Researcher: What is the target, and where does the binder sit?

Modeller: It is an AsnC family transcriptional regulator from Rhodobacterales, possibly just one domain. A nanobody is modelled against a patch formed by a helix and neighbouring strands. The structures and every verdict on binding come from computation, not from measurement.

Researcher: The target sequence is: MRCVFVQFRCHPGKTYEVADEIYDREVVSELYSTSGDYDLMAKIYIPEDEDVGHWLSGKLFDIPGISRTLTTMTFKAF

The starting nanobody is: QVQLVESGGGLVQAGGSLRLSCAASGATFSILLTTWFRQAPGKEREFVAAVSGSGRRTTYLPSVKGRFTISRDNAKNTVYLQMSSLKPEDTAVYYCGGSSRIEARDEDGYDYWGQGTQVTVSS

A model of the two together, with the target as the first chain:
């Protein structure tokens, strides 16, 4: 499993609905509200044999109310 | 910062009903999950019910499922616990907790707490 972090910026007033939908997709390990340019931060484990961009797009990025995402790949867990 | 204030506790006879309120103020957008806990004398704090920020996702302690209903009114930034068919074993101080996490079962996962409101159910 590869660990990635995804930040979501949501349309105004949509953060709660987006958070619930992300959680209902049953693909996140952890999900938090955050301050700054993004509204939500997810910790996600992806199978090693999957393309990360394709997997995330198929699982999460079609959720209505998301305006922007930022995916941070990881190389090594310490 | 977020402030949580509970209200609605009191004395009620077994079989009766009460509605608790948890009013939130401040940076309430940081709360993804609001949860009622309770603590009876000599016992540890116990999870009762949780509701997501949208109000759509709810979770209940098995012993209260069907008797208690958690809900929220986002226009008022208030979470409610409607308690029905109350039993003496429901007697406790009820606490409202708020978390920036989408899910948390243990009290350690909550960043904000109210002062508590006493519920006493007489036989």
């Amino acid at each position: 499993m590869r660990c990635v972090f995804v930040q979501f910026r949501c349309h105004p007033g949509k953060t709660y609905e987006v958070a619930d939908e992300i959680y209902d997709r049953e693909v996140v390990s952890e999900l938090y509200s955050t301050s700054g340019d993004y509204d939500l931060m997810a910790k996600i484990y992806i199978p090693e044999d999957e393309d990360v961009g394709h997997w995330l797009s198929g699982k999460l990025f079609d959720i209505p109310g998301i305006s922007r995402t930022l995916t941070t790949m990881t190389f090594k867990a310490f | 910062q977020v402030q949580l204030v509970e209200s609605g506790g009191g004395l009620v006879q077994a079989g009766g009903s009460l509605r608790l309120s948890c009013a939130a103020s401040g940076a309430t957008f940081s709360i993804l999950l609001t949860t009622w806990f309770r603590q009876a004398p000599g016992k540890e704090r116990e999870f009762v019910a949780a509701v997501s920020g949208s109000g759509r996702r709810t979770t209940y302690l098995p012993s209260v499922k069907g008797r208690f209903t958690i809900s929220r009114d986002n226009a008022k930034n208030t979470v409610y616990l409607q308690m029905s068919s109350l039993k003496p074993e429901d007697t406790a101080v009820y606490y409202c907790g708020g978390s920036s996490r989408i899910e948390a079962r243990d009290e350690d996962g909550y960043d904000y707490w109210g002062q508590g409101t006493q519920v006493t159910v007489s036989s």

Numbering is sequential along each chain, with no antibody scheme. What about p.Leu32Met, in CDR1?

Modeller: Binder Leu32 nestles among target Tyr16, Tyr32, Ser33 and Leu40. The mutant ranks far lower and has no reliable placement. Methionine is also hydrophobic, so the site probably depends on leucine's branched shape.

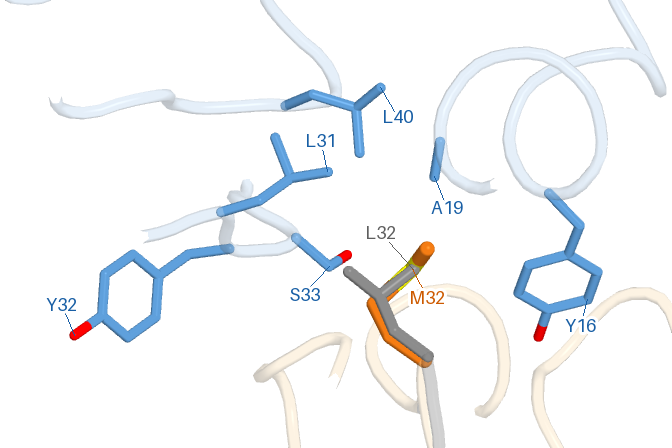
The binder's p.Leu32Met near target Tyr16, Tyr32, Ser33 and Leu40, with the old side chain gray, the new one orange and target residues blue. Throughout, dashed lines are the polar contacts of just the one model drawn; the text goes by what most predictions agree on, which may be fewer bonds.

Researcher: And p.Thr28Leu/p.Ile102His?

Modeller: Binder Thr28 hydrogen-bonds through its backbone to target Tyr16. In CDR3, Ile102 lies against target Ala19, Tyr23 and Leu31, pairing backbones with the last. The pair is predicted to be strongly deleterious, leaving the pose uncertain. Polar histidine may suit that greasy patch poorly, but either replacement could be responsible.

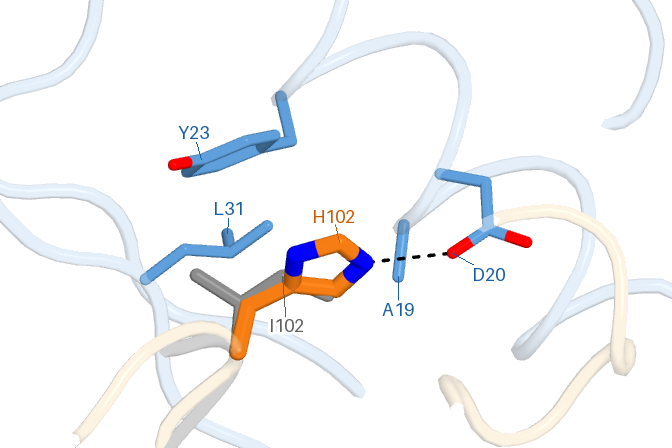
The binder's p.Ile102His beside target Ala19, Tyr23 and Leu31.

Researcher: What does p.Ser52Glu do in CDR2?

Modeller: Binder Ser52 hydrogen-bonds to target Asp20. The mutant is predicted to bind much worse, and no dependable pose emerges. Glutamate would bring a negative charge up to an aspartate, so repulsion is a likely cause.

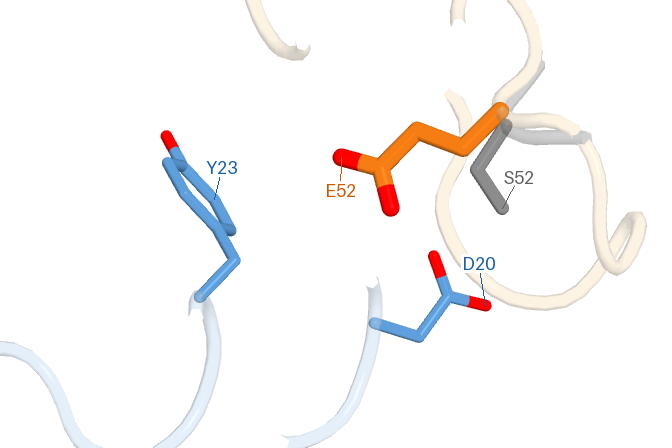
The binder's p.Ser52Glu with target Asp20 and Tyr23.

Researcher: How about p.Ile31Asp/p.Ser52Asn?

Modeller: The backbone of binder Ile31 bonds to target Tyr16, while Ser52 bonds to target Asp20. This mutant ranks much lower, without a settled pose. Aspartate adds charge near an acidic helix, and asparagine may miss serine's bonding geometry, though their effects cannot be separated.

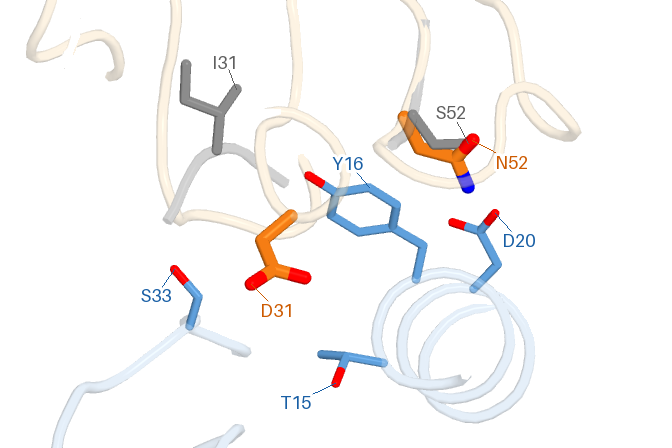
The binder's p.Ile31Asp/p.Ser52Asn laid onto the template's pose, near target Tyr16 and Asp20.

Researcher: And p.Ser54Ile?

Modeller: Binder Ser54, in CDR2, rests against target Tyr16 and hydrogen-bonds to target Asp20. The replacement is predicted to be highly deleterious, and the docking becomes unreliable. Isoleucine has no hydroxyl to offer the aspartate, and its bulk may crowd the tyrosine.

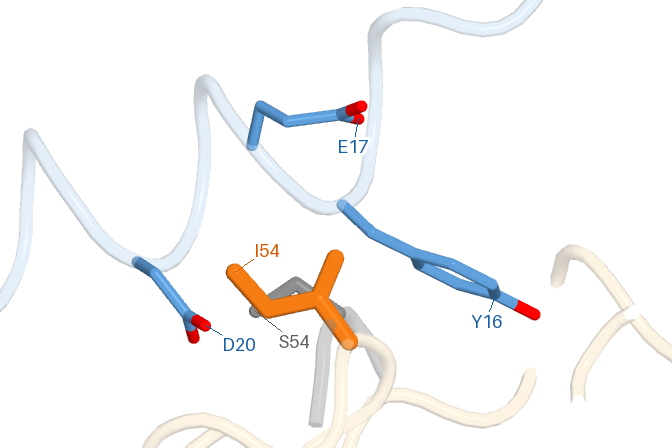
The binder's p.Ser54Ile with target Tyr16, Glu17 and Asp20.

Researcher: What happens with p.Ser100Arg, in CDR3?

Modeller: Binder Ser100 makes a backbone-to-backbone hydrogen bond with target Ser33. The mutant ranks higher and becomes the template. Arginine keeps that bond. Elsewhere, binder Ser30 and Asn74 come to rest on target Tyr16, while Thr28 loses its bond there. Arginine forms no salt bridge, so the gain may reflect slight reseating or general attraction to an acidic target.

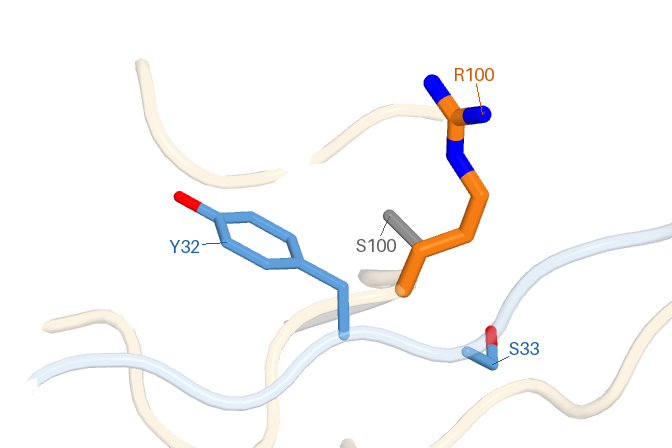
The binder's p.Ser100Arg beside target Tyr32 and Ser33.

Researcher: How does p.Leu32Val/p.Glu103Tyr compare?

Modeller: In this template, binder Leu32 touches target Ala19 as well as its earlier partners, and Glu103, in CDR3, lies against target Tyr23 and hydrogen-bonds to it. Predicted binding is far worse, with no trustworthy pose. Valine may underfill leucine's site, although the tyrosine could also contribute.

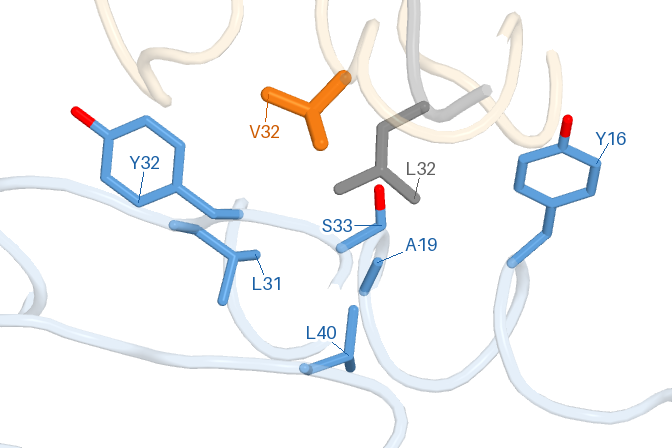
The binder's p.Leu32Val among target Tyr16, Ala19, Tyr32, Ser33 and Leu40.

Researcher: And p.Phe29Asp/p.Arg56Gly?

Modeller: Binder Phe29, in CDR1, only grazes target Ser33 and Thr34. Arg56, in CDR2, forms salt bridges with target Glu21 and Asp24. The mutant ranks far below the template and cannot be placed with confidence. Both replacements make the binder more negative, which plausibly suits this surface badly, and losing phenylalanine might also unsettle CDR1.

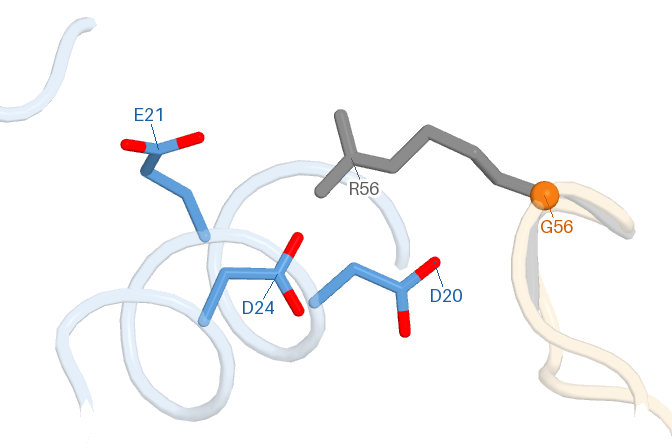
The binder's p.Arg56Gly near target Asp20, Glu21 and Asp24.

Researcher: What about p.Ser30Gln, in CDR1?

Modeller: Binder Ser30 touches target Tyr16 and bonds through its backbone to target Ser33. The replacement is predicted to be neutral, so the template stays. The Ser33 bond survives, as a backbone bond often can. Binder residues 30 and 74 lose their packing against Tyr16 while Thr28 regains its bond, perhaps an even trade.

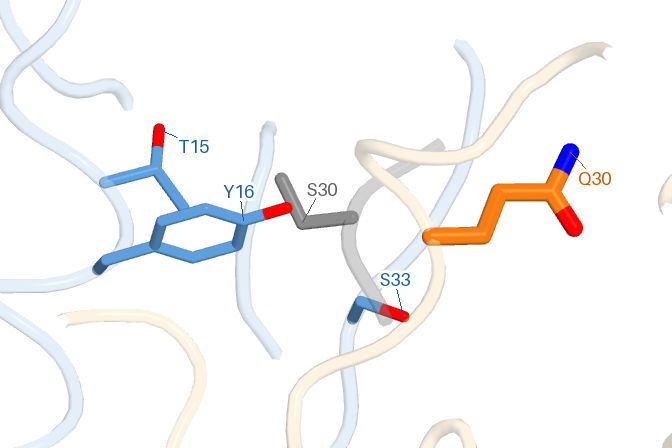
The binder's p.Ser30Gln with target Thr15, Tyr16 and Ser33.

Researcher: And p.Thr28Phe/p.Ser52Arg?

Modeller: Binder Thr28 has no consistent contact in the template, and Ser52 still bonds to target Asp20. The pair is predicted to be beneficial and is carried forward. Arg52 forms salt bridges with target Asp20 and Asp24, while Phe28 just brushes target Tyr16. Binder Arg57 gains a bridge to Asp24 and Phe29 a backbone bond to Tyr16, but Arg56 loses both its bridges and Ser30 its packing on Tyr16. Charge pairing is an attractive explanation, given the glutamate result at 52, yet neither replacement is tested alone.

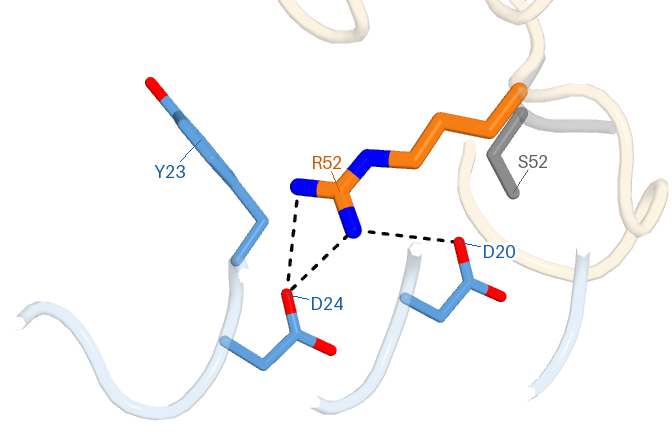
The binder's p.Ser52Arg with target Asp20, Tyr23 and Asp24.

Researcher: What does p.Glu103Phe do?

Modeller: Binder Glu103 leans on target Tyr23. The mutant is predicted to bind far worse. Phenylalanine still lies against that tyrosine, so the contacts do not explain the drop. An aromatic ring may simply be a poor substitute for a flexible, polar side chain here.

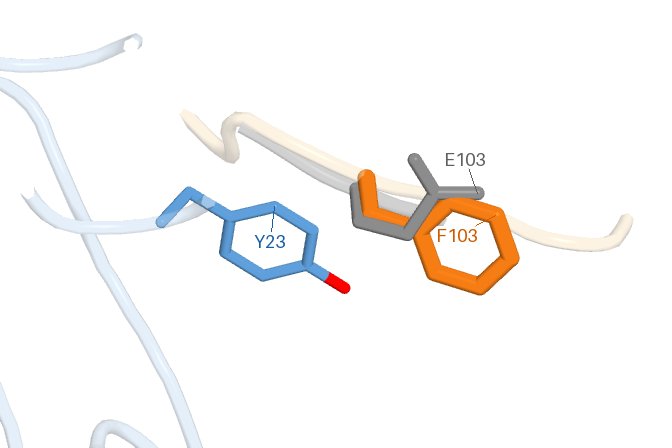
The binder's p.Glu103Phe beside target Tyr23.

Researcher: And p.Gly53Leu/p.Arg100Thr?

Modeller: Binder Gly53, in CDR2, has only marginal contact with target Tyr16, and Arg100 pairs backbones with target Ser33. This mutant ranks much lower, and its position on the target is unresolved. Leucine may crowd the turn, and threonine removes an arginine that helped earlier. Either could account for the loss.

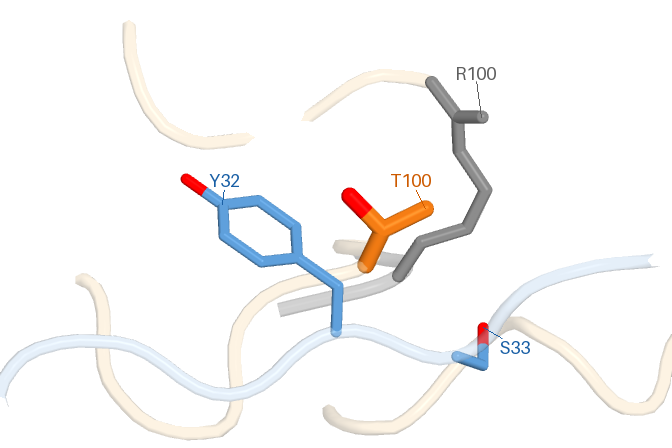
The binder's p.Arg100Thr laid onto the template's pose, beside target Tyr32 and Ser33.

Researcher: How about p.Ile31Leu?

Modeller: Binder Ile31 now scarcely reaches target Tyr16. The mutant ranks about level with the template and is not kept. Leucine makes the same faint contact, suggesting that this peripheral position tolerates a similar hydrophobic side chain.

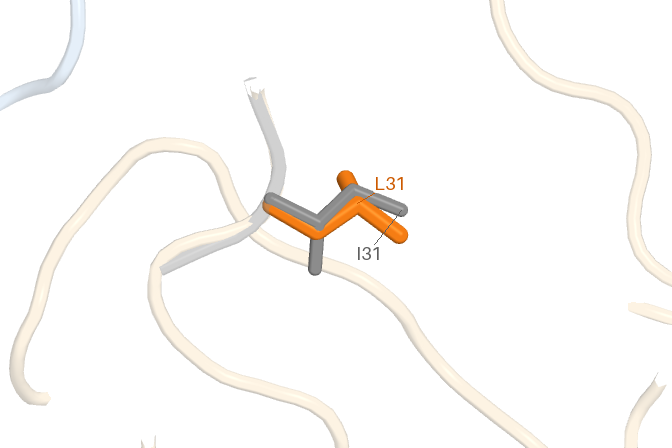
The binder's p.Ile31Leu, with no target residue close enough to be drawn.

Researcher: And p.Arg101Thr, in CDR3?

Modeller: Binder Arg101 lies against target Tyr32. The replacement is predicted to be deleterious. Threonine still touches the ring, but it probably covers less of it, and it lacks the positive charge that can interact favorably with an aromatic face.

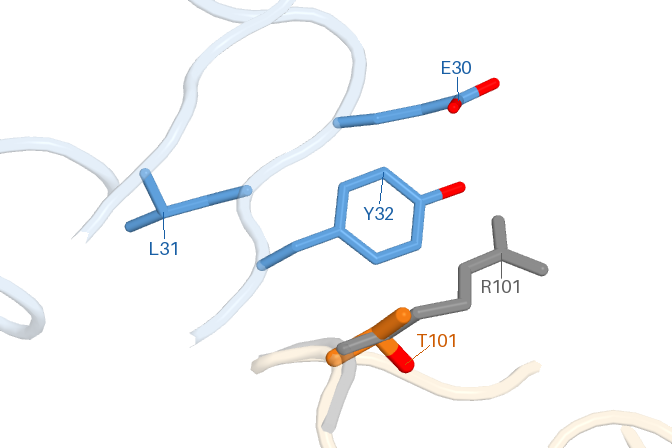
The binder's p.Arg101Thr with target Glu30, Leu31 and Tyr32.

Researcher: What happens with p.Ile102Val?

Modeller: Binder Ile102 still sits against target Ala19, Tyr23 and Leu31, with its backbone bond to Leu31. The mutant ranks far lower and yields no convincing pose. Valine is just one carbon smaller, which suggests that this hydrophobic patch needs filling closely.

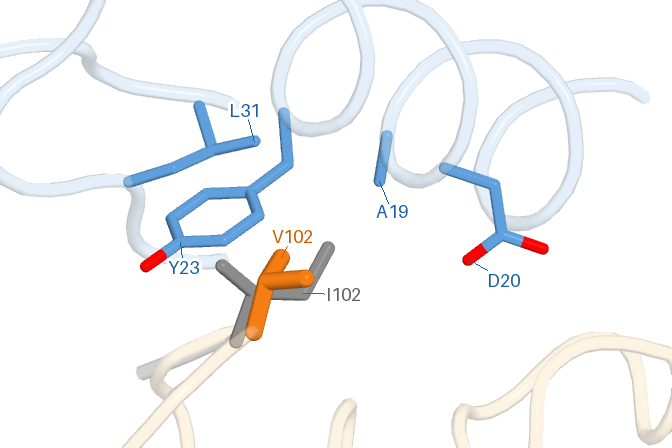
The binder's p.Ile102Val beside target Ala19, Tyr23 and Leu31.

Researcher: And p.Leu32Val/p.Gly53Thr?

Modeller: Binder Leu32 contacts target Tyr16, Tyr32, Ser33 and Leu40, while Gly53 skims Tyr16. The pair is predicted to be strongly deleterious, with no well-defined docking. Valine may leave a gap and threonine may strain the glycine's turn. Neither is isolated, though every mutant altering either position ranks far lower.

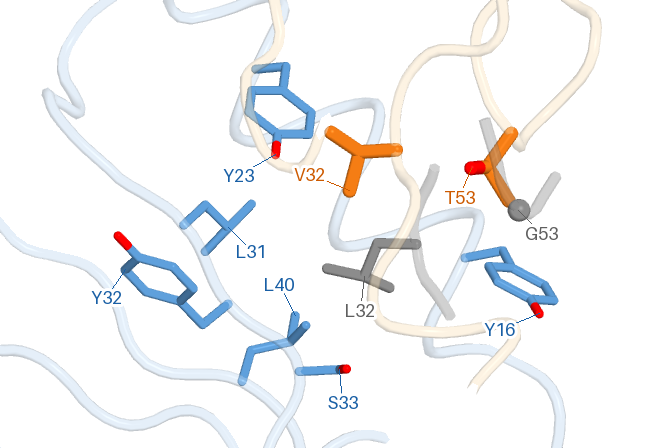
The binder's p.Leu32Val/p.Gly53Thr near target Tyr16, Tyr32, Ser33 and Leu40.

Researcher: What does p.Ser30Gln do on the present template?

Modeller: Here binder Ser30 has only its backbone bond to target Ser33. The mutant is predicted to bind better and becomes the template. Glutamine keeps that bond and adds none, so the contacts leave the gain unexplained. It was neutral earlier, when serine had packing against target Tyr16 to lose, so context may matter.

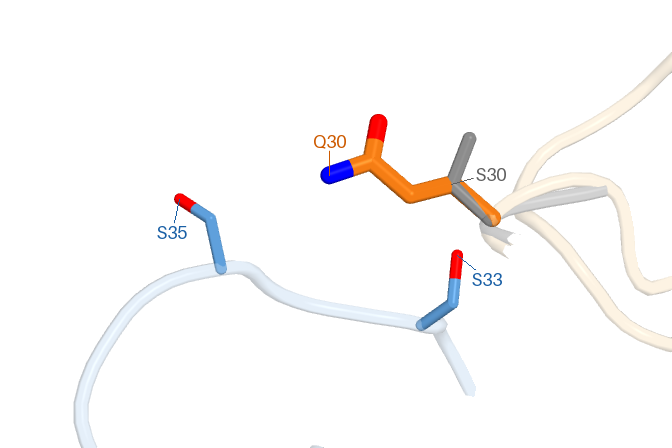
The binder's p.Ser30Gln near target Ser33 and Ser35.

Researcher: And p.Ile31Leu/p.Glu103Phe?

Modeller: Binder Ile31 lightly touches target Tyr16, and Glu103 rests on target Tyr23. The mutant ranks lower. Both contacts persist, offering no explanation. Phenylalanine is the likelier cause, since on the previous template it was deleterious alone whereas leucine was neutral.

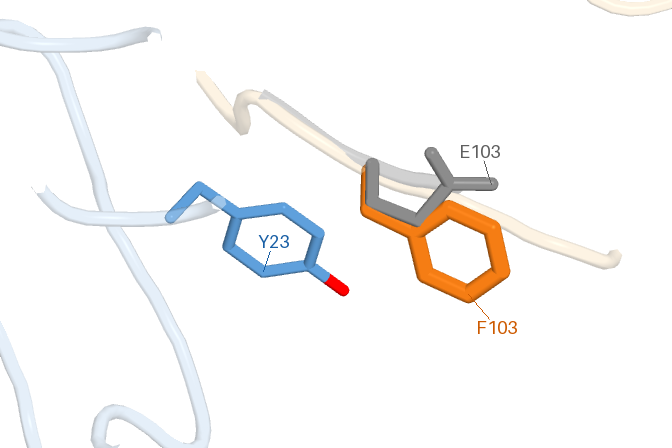
The binder's p.Glu103Phe against target Tyr23.

Researcher: Which design is best overall?

Modeller: The one carrying p.Thr28Phe/p.Ser30Gln/p.Ser52Arg/p.Ser100Arg. It ranks far above the start, although its predicted interface is only moderately confident.

Its sequence is: QVQLVESGGGLVQAGGSLRLSCAASGAFFQILLTTWFRQAPGKEREFVAAVRGSGRRTTYLPSVKGRFTISRDNAKNTVYLQMSSLKPEDTAVYYCGGSRRIEARDEDGYDYWGQGTQVTVSS

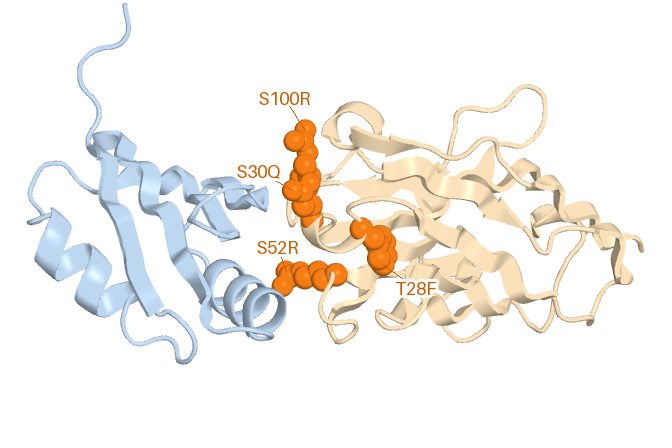
The final complex, with the target pale blue, the binder pale orange and side chains that differ from the start as orange spheres.

Researcher: So what does this target want from a binder?

Modeller: The predictions favor two closely fitted hydrophobic anchors: binder Leu32 among target Tyr16, Tyr32, Ser33 and Leu40, and binder Ile102 against target Ala19, Tyr23 and Leu31. Backbone bonds from binder positions 30, 100 and 102 hold the target strand at Ser33 and Leu31, with glutamine favored at 30 in the final context and arginine at 100.

Facing target Asp20 and Asp24, they favor positive charge and hydrogen-bond donors, supplied by binder Arg52, Arg57 and the small Ser54. Binder Arg101 suits target Tyr32, and Glu103 suits target Tyr23. Target Tyr16 also takes hydrogen bonds from the binder's Phe29 backbone and framework Arg72.

They argue against reshaping either anchor, even conservatively, and against an acid at binder position 52, hydrophobic bulk at 54, a short side chain at 101 or an aromatic at 103. Keeping Gly53 also looks prudent, though that evidence comes only from paired replacements.